Client: A lone tryptophan sits among phenylalanines and glutamates at the site I'm interested in, on a HEAT repeat domain-containing protein from Bacteroidia.

The target sequence is: MSNISKKDLHNAIILGLNSTDDKVVLDSINQLRKDGKSEDITLLLDLMISNSGREIQSTIHSFLADLKNQDTDKIIIKAIGDDKYIAIRKILIAICWEASIDFSKYISTFVDLVIESDFEISFEAFTVIENLTEKISEEVKPTEMAKLKDAISGASPEKKGLIHEAIHIIEQL

My starting design, an 83-residue minibinder, is: MTREEYEAAARSSEPSVDEDIFRRAVEIVVERDDEGRAWLVLRDADGNELKAYELSPKKSKGGKISLRVAGLLVSYFFILKAR

Co-folded model of the target and the binder:
């Protein structure tokens, strides 16, 4: 009898993610909850792009919303800025307020998204800012508040509300 | 789908904004379920629940939205209806 190594088991999980059988794909995602590494998150993001199955999409979103390992923060932030993942950008931003991971040090990314994006993306980025619990540096606050204040006059009516509330929230962080 | 099936789908869905859902909705209300949880609910003209957002007592977190965020969604709803 051969013993399956951890590497071989992990490789089998990765191969299952690419199966044409949705039950195999879902089982592989669930195995990553137990045996996955932080870098495997990129495989799940790639799967969200390549597999439009509704249950698979929902299962990956739930997986990402349950993330607790702080080291995954930079993976998520990098993906938000990557045009490869533009189709799931709203979900990636939503993870930043749904997961139990702190994104306060990336405040500038979310401020820029509030200002620059369409309403759906801006709203999601606003919700991240509203969720933040950690203090931000007194050096960063004036810069981000100034960006928001400068954007008010040119913003659509729905964006003006987001921008106004974001200023209030950041002042109190 | 039955009304109960609409409700289950709306309440299990992701808490993001979909502009098409907001445009189709004719009603936006706050309701409590049988367990006392509060929801911001969007309904179509037939009374079907299109989307529901579970409310958090404080900050938005864990897939639940704050009253501040809910208020911004209500504002968005009425801005869209005015166009």
């Amino acid at each position: 009898m051969s013993n399956i190594s951890k590497k071989d088991l992990h490789n089998a999980i990765i191969l299952g993610l690419n199966s044409t059988d949705d039950k195999v794909v879902l089982d592989s995602i669930n195995q990553l909850r137990k045996d996955g590494k932080s870098e495997d998150i990129t495989l799940l993001l790639d799967l969200m792009i390549s597999n439009s199955g509704r249950e698979i999409q929902s299962t990956i979103h739930s997986f990402l919303a349950d993330l607790k390992n702080q080291d995954t923060d930079k993976i998520i932030i990098k993906a938000i800025g990557d045009d490869k993942y533009i189709a799931i950008r709203k979900i990636l931003i939503a993870i930043c307020w749904e997961a139990s991971i702190d994104f306060s040090k990336y405040i500038s990314t979310f401020v820029d998204l509030v200002i620059e994006s369409d309403f759906e993306i801006s709203f999601e980025a606003f919700t991240v800012i509203e969720n933040l619990t950690e203090k931000i540096s007194e050096e960063v606050k004036p810069t981000e508040m100034a960006k928001l204040k400068d954007a008010i006059s040119g913003a659509s009516p729905e964006k003006k509300g987001l921008i106004h509330e974001a200023i209030h929230i950041i002042e109190q962080l | 789908m039955t009304r109960e099936e609409y409700e289950a789908a709306a309440r299990s869905s992701e808490p993001s904004v979909d502009e098409d859902i907001f445009r189709r909705a004719v009603e936006i209300v706050v309701e409590r379920d049988d367990e006392g949880r509060a929801w911001l609910v969007l309904r179509d003209a037939d009374g079907n629940e299109l989307k529901a957002y579970e409310l958090s007592p404080k900050k938005s977190k864990g897939g639940k939205i704050s009253l501040r965020v809910a208020g911004l969604l209500v504002s968005y709803f009425f801005i869209l209806k005015a166009r």

How do they meet?

Consultant: Every structure and binding effect we discuss is predicted by computation rather than measured. The binder lays its third helix across the target's Phe119, Phe123 and Phe126. One binder loop, around Val17, reaches the same patch, while another, around Ser60, meets the target's Trp97, Glu130 and Asn131. Each round changes the binder and is compared with the parent, the best design up to that point.

Client: What does Asp18Glu + Ile65Met + Arg68Trp + Ile79Val do to binding?

Consultant: Predicted binding becomes far weaker, with no reliable placement of the binder. In the parent, Arg68 lies against the target's Phe126 and Ile169 and forms a salt bridge with its Glu165, which tryptophan cannot do. That makes it a suspect, but the other changes also border the target: Asp18 is near its Glu120, Ile65 grazes its Trp97, and Ile79 rests on its Pro157 and Glu158. The blame can't be assigned.

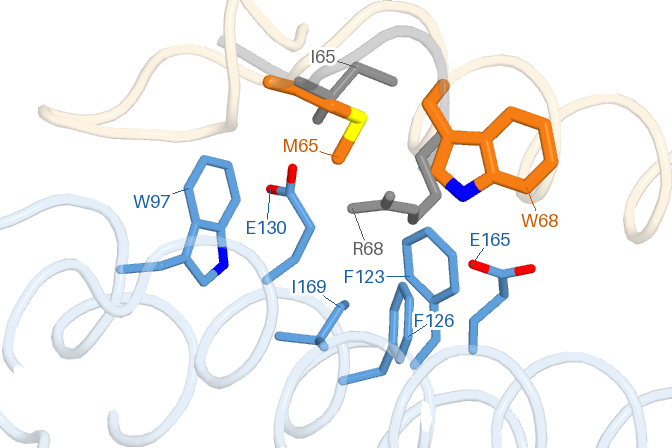
Arg68Trp and Ile65Met near target Trp97, Phe126 and Glu165, with old side chains gray, new ones orange and target residues blue. Throughout, dashed lines are the polar contacts of just the one model drawn; the text goes by what most predictions agree on, which may be fewer bonds.

Client: Would you label Leu73Tyr a gain, a loss or neutral?

Consultant: A large predicted loss. Leu73, on the binder's third helix, sits against the target's Phe123, and with tyrosine there no convincing complex forms. The space probably suits a branched aliphatic side chain better than a longer ring tipped with a hydroxyl.

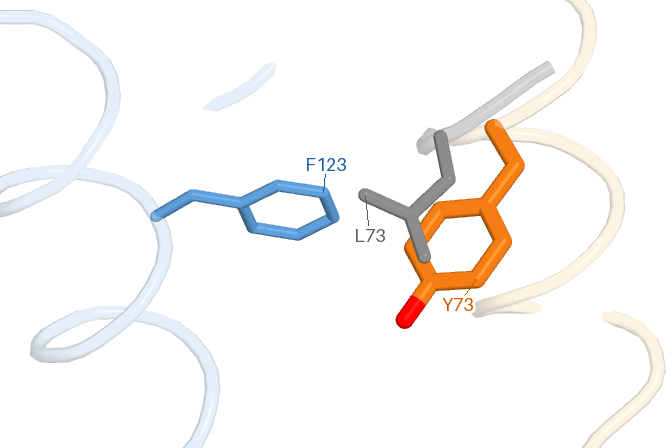
Leu73Tyr beside target Phe123.

Client: With Tyr76Trp, would the binder hold on more firmly?

Consultant: No, less firmly, according to the prediction. Either ring contacts the target's Phe119 and Glu158, but binder Leu72 loses touch with target Gly161 and Leu162, and binder Val17 with target Glu120. The larger indole may disturb how the helix sits.

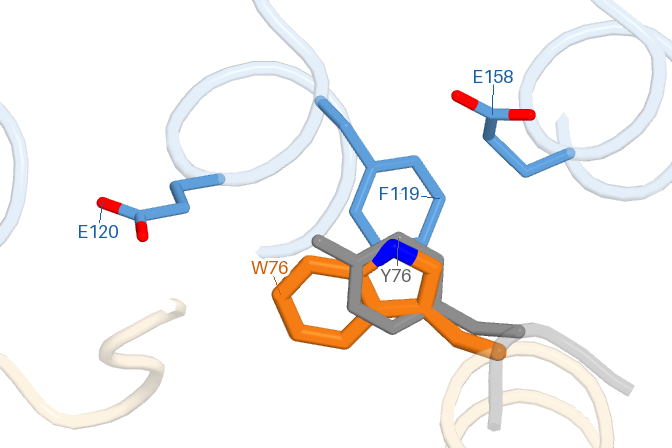
Tyr76Trp with target Phe119, Glu120 and Glu158.

Client: Would I regret ordering Ser16Leu + Lys61Ser + Gly62Asn + Ile65Val?

Consultant: No, it improves predicted binding and becomes the parent. Binder Ser16 rests against the target's Lys90, whereas leucine reaches the target's Trp97, Phe123, Glu124 and Thr127, and its backbone hydrogen-bonds to that glutamate. The other changed residues only skim the target, before and after. Covering aromatic surface with leucine plausibly outweighs losses such as binder Val17's backbone hydrogen bond to target Lys90, though this round isolates no single change.

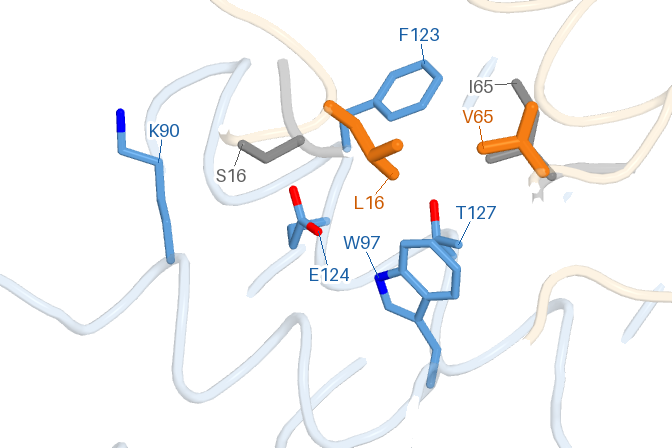
Ser16Leu and Ile65Val with target Lys90, Trp97, Phe123, Glu124 and Thr127.

Client: Your verdict on Lys64Asp?

Consultant: Strongly detrimental in the model. The binder's lysine merely brushes the target's Trp97, and aspartate makes no lasting contact. Yet the binder shifts, and its Lys59 and Ser60 lose hydrogen bonds to target Leu132 and Glu130, respectively. A negative charge may be unwelcome near this acidic surface, or it may reshape the loop.

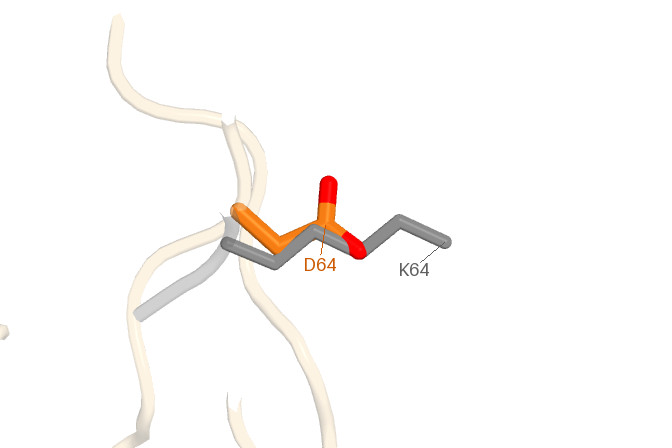
Lys64Asp, with the old binder laid onto the new pose and no target residue near enough to draw.

Client: What consequence does Val17Asn have?

Consultant: Binding is expected to become much weaker. Binder Val17 nestles against the target's Phe119, Glu120 and Phe123, while the asparagine variant finds no dependable binding position. A polar amide is presumably a poor substitute for a small hydrophobic group beside those rings.

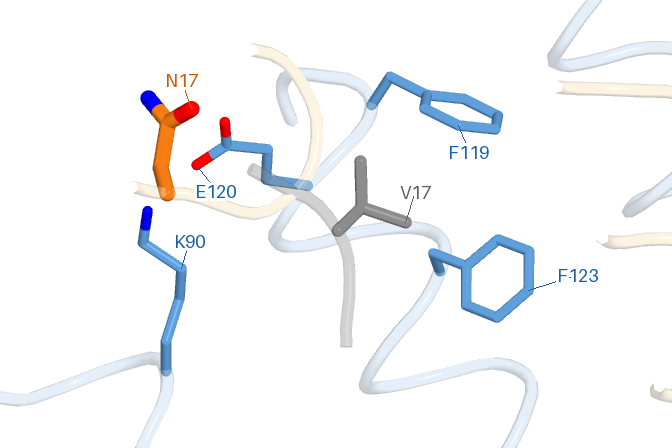
Val17Asn laid onto the parent's pose, with target Lys90, Phe119, Glu120 and Phe123.

Client: Is Asn62Gly a gain, a loss or neutral?

Consultant: A predicted gain, giving a new parent that retains Leu16, Ser61 and Val65. The binder's asparagine hardly engages the target's Trp97 and Glu98, but the restored glycine hydrogen-bonds with them, backbone to backbone. Having no side chain probably lets the loop bend closer. A successful combination can therefore conceal an unfavorable change.

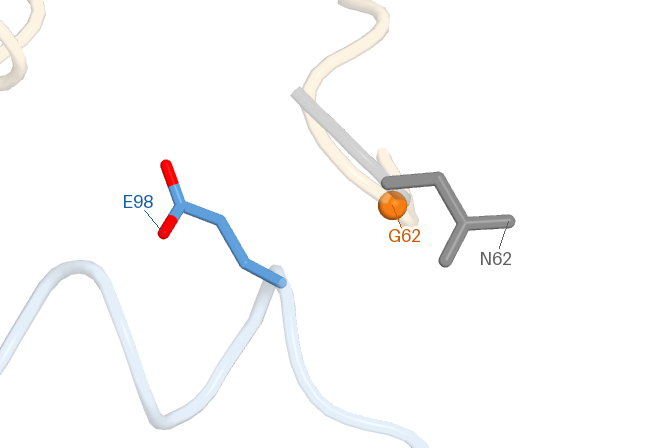
Asn62Gly beside target Glu98.

Client: Would Tyr76Trp give this parent a firmer hold?

Consultant: No, the computed hold is again looser. Tryptophan keeps the contacts with the target's Phe119 and Glu158, and this time nothing is lost elsewhere, so contacts don't explain the decline. Seeing it in both backgrounds suggests that the larger ring itself fits less well.

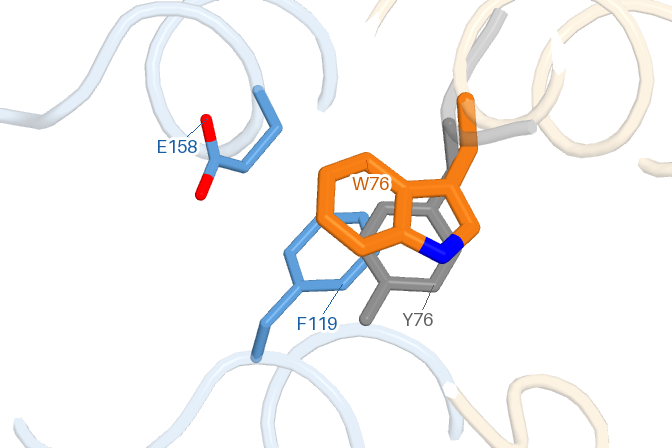
Tyr76Trp with target Phe119 and Glu158.

Client: Is Lys59Tyr an order I'd regret?

Consultant: Probably, since modelled binding gets worse. Binder Lys59 lies along the target's Glu130 and Asn131 and hydrogen-bonds to the backbone of target Leu132. Tyrosine makes only glancing contact and loses that bond, while binder Gly62 loses its bond to target Glu98. A rigid ring seems unable to replace lysine's flexible reach and charged tip.

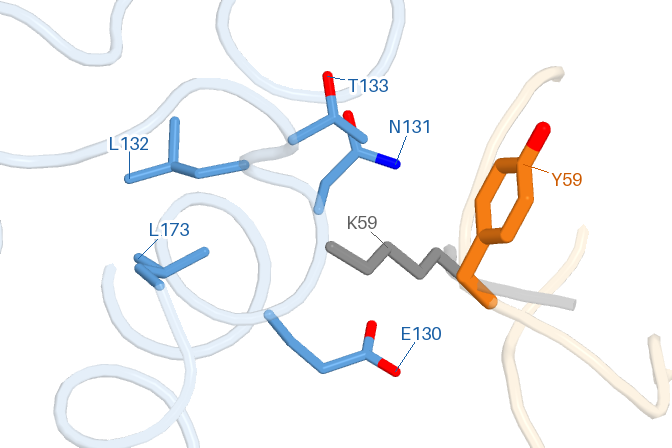
Lys59Tyr with target Glu130, Asn131 and Leu132.

Client: And the verdict on Glu14Leu?

Consultant: Predicted to be very detrimental. Binder Glu14 leans on the target's His61, and with leucine the binder has no trustworthy placement. This loop position may prefer a polar side chain, although that modest contact doesn't account for so large an effect.

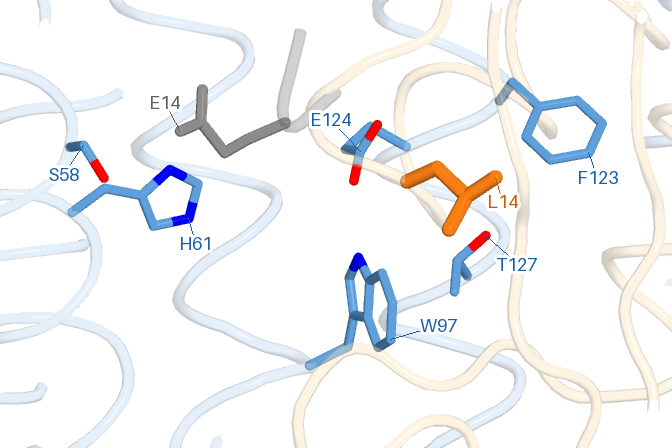
Glu14Leu laid onto the parent's pose, with target residues including Ser58, His61 and Trp97.

Client: How does Glu19His affect binding?

Consultant: Predicted binding is essentially unchanged, so the parent stays. Histidine removes a negative charge near the target's Glu120 and keeps the hydrogen bond to it. That bond comes from the binder's backbone, which may explain why the side chain matters little.

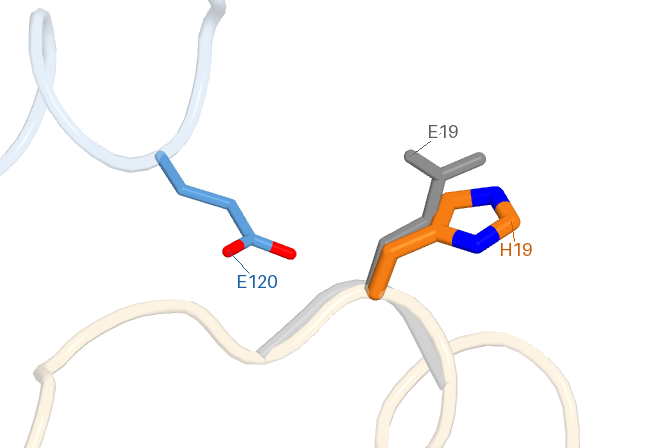
Glu19His beside target Glu120.

Client: How would you label Val17Ile + Gly63Pro + Leu72Ile + Ile79Ala?

Consultant: A large computed loss. Isoleucine at binder position 17 keeps valine's contacts and adds a backbone hydrogen bond to target Lys90, and the proline settles against target Trp97. However, binder position 72 trades the target's Phe123, Phe126 and Glu165 for its Phe119, Gly161 and Leu162, and the alanine scarcely reaches target Glu158. The whole binder moves, costing its Lys59 and Ser60 some contacts. New contacts need not mean a better fit, and I can't single out a culprit.

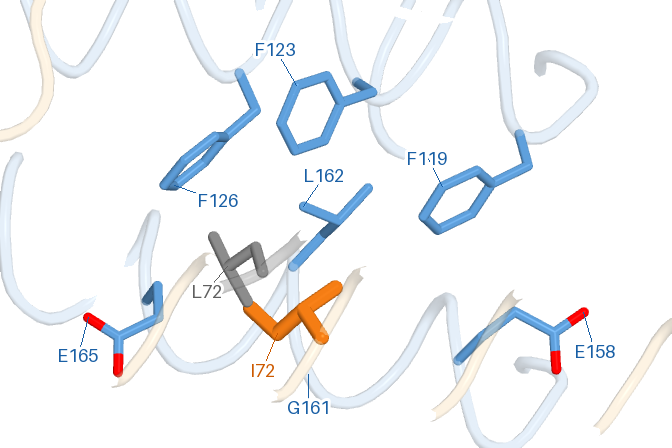
Leu72Ile among target Phe119, Phe123, Phe126, Gly161, Leu162 and Glu165.

Client: Would Val17His grip the target more firmly?

Consultant: No, far less firmly in the prediction. Histidine still meets the target's Phe119 and Glu120 but loses its Phe123, and binder Tyr76 parts from target Glu158. Together with the asparagine result, this suggests that the position needs a compact, nonpolar side chain.

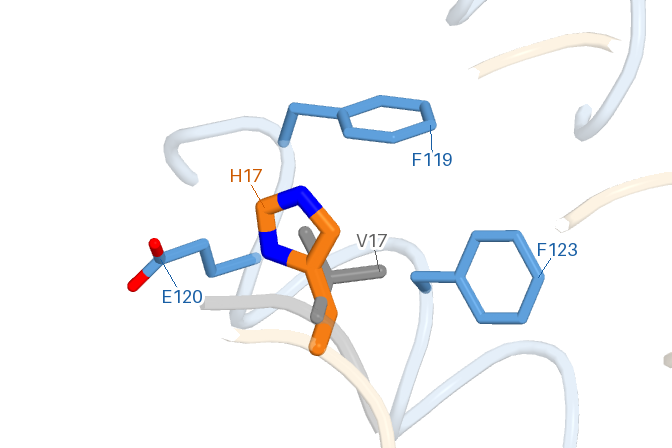
Val17His with target Phe119, Glu120 and Phe123.

Client: Would I be sorry to order Glu14Thr?

Consultant: Not really. Expected binding is about the same, and the change isn't carried forward. Threonine contacts the target's His61 as glutamate does. The negative charge thus looks dispensable, and the contrast with leucine fits a preference for polarity.

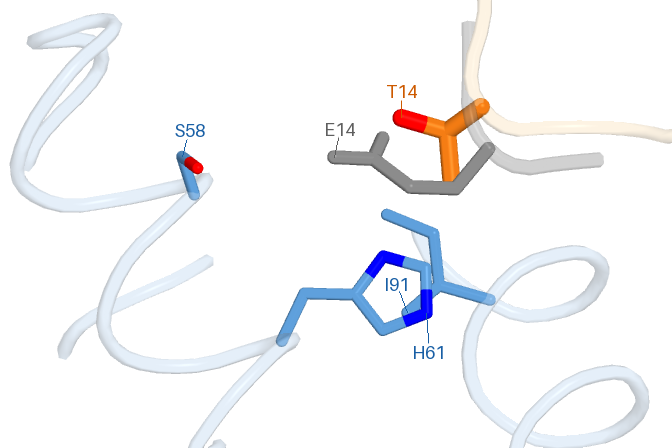
Glu14Thr with target Ser58, His61 and Ile91.

Client: What's the verdict on Tyr76Phe?

Consultant: Neutral, as modelled, so the parent keeps tyrosine. Phenylalanine preserves the packing against the target's Phe119 and Glu158, and added contacts elsewhere, with target His61 and Glu120, bring no clear benefit. The six-membered ring appears to do the work without needing the hydroxyl.

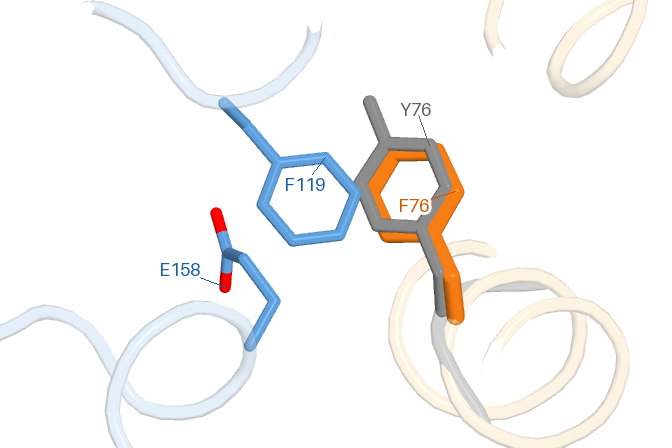
Tyr76Phe with target Phe119 and Glu158.

Client: What happens to binding with Asp18Lys?

Consultant: Nothing appreciable is predicted, and the parent stands. Binder Asp18 sits near the like-charged target Glu120, so reversing the charge might seem attractive. But lysine only grazes that glutamate and forms no salt bridge, while extra helix contacts with target Pro157 and Leu162 make no evident difference. Water may screen the charges here.

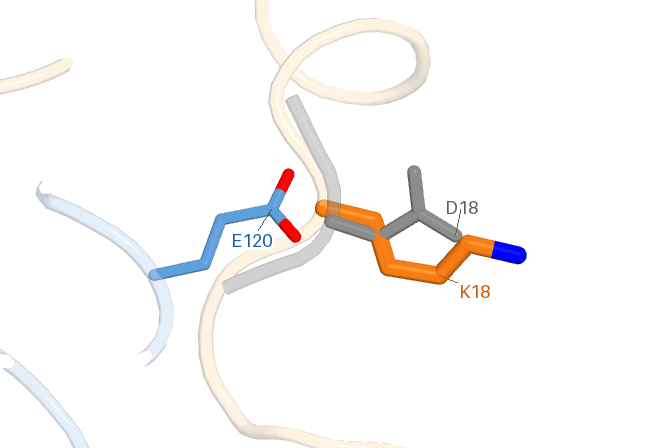
Asp18Lys beside target Glu120.

Client: Gain, loss or neutral for Pro15Gly?

Consultant: A predicted gain, and it is kept. Proline rests on the target's Lys90, while glycine itself touches very little. Its neighbors benefit: binder Glu14 now contacts target Ile91, and binder Val17 regains its backbone hydrogen bond to target Lys90. Removing proline's constraint probably lets the loop settle more comfortably.

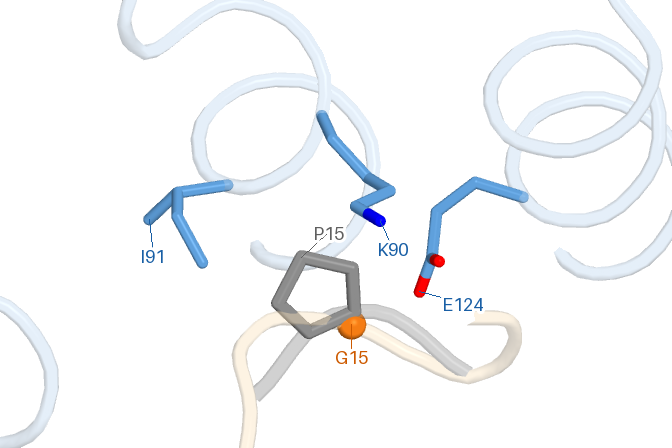
Pro15Gly with target Lys90, Ile91 and Glu124.

Client: Which design comes out best overall?

Consultant: The one carrying Pro15Gly + Ser16Leu + Lys61Ser + Ile65Val. It has a confidently modelled interface and is predicted to bind far better than the start.

Its sequence is: MTREEYEAAARSSEGLVDEDIFRRAVEIVVERDDEGRAWLVLRDADGNELKAYELSPKKSSGGKVSLRVAGLLVSYFFILKAR

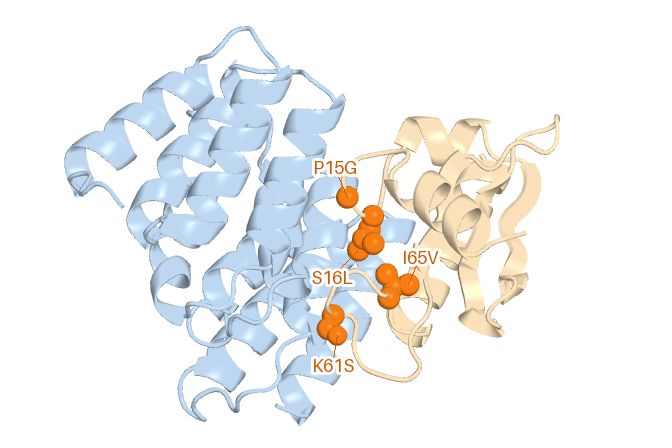
The whole final complex, with the target pale blue, the binder pale orange and side chains that differ from the start as orange spheres.

Client: So what does this target want from a binder?

Consultant: The predictions favor well-fitted hydrophobic side chains over the target's Trp97, Phe119, Phe123 and Phe126. The binder supplies Leu16 and Val17 from a loop, and Val69, Leu72 and Leu73 from its third helix, with tyrosine or phenylalanine at position 76.

Around that core, they favor polar contacts and loops able to approach closely, with glycine at binder positions 15 and 62 and a polar residue at 14. Binder Lys59 hydrogen-bonds to the backbone of target Leu132, and binder Ser60 and Ser66 to target Glu130. Salt bridges join binder Arg68 to target Glu130 and Glu165, and binder Arg83 to target Glu158, though no round isolates their worth.

On the binder, the predictions argue against polar side chains at 17, leucine at 14, tyrosine at 59 or 73, tryptophan at 76 and aspartate in place of Lys64. Removing the negative charge at 18 or 19 offers no clear advantage.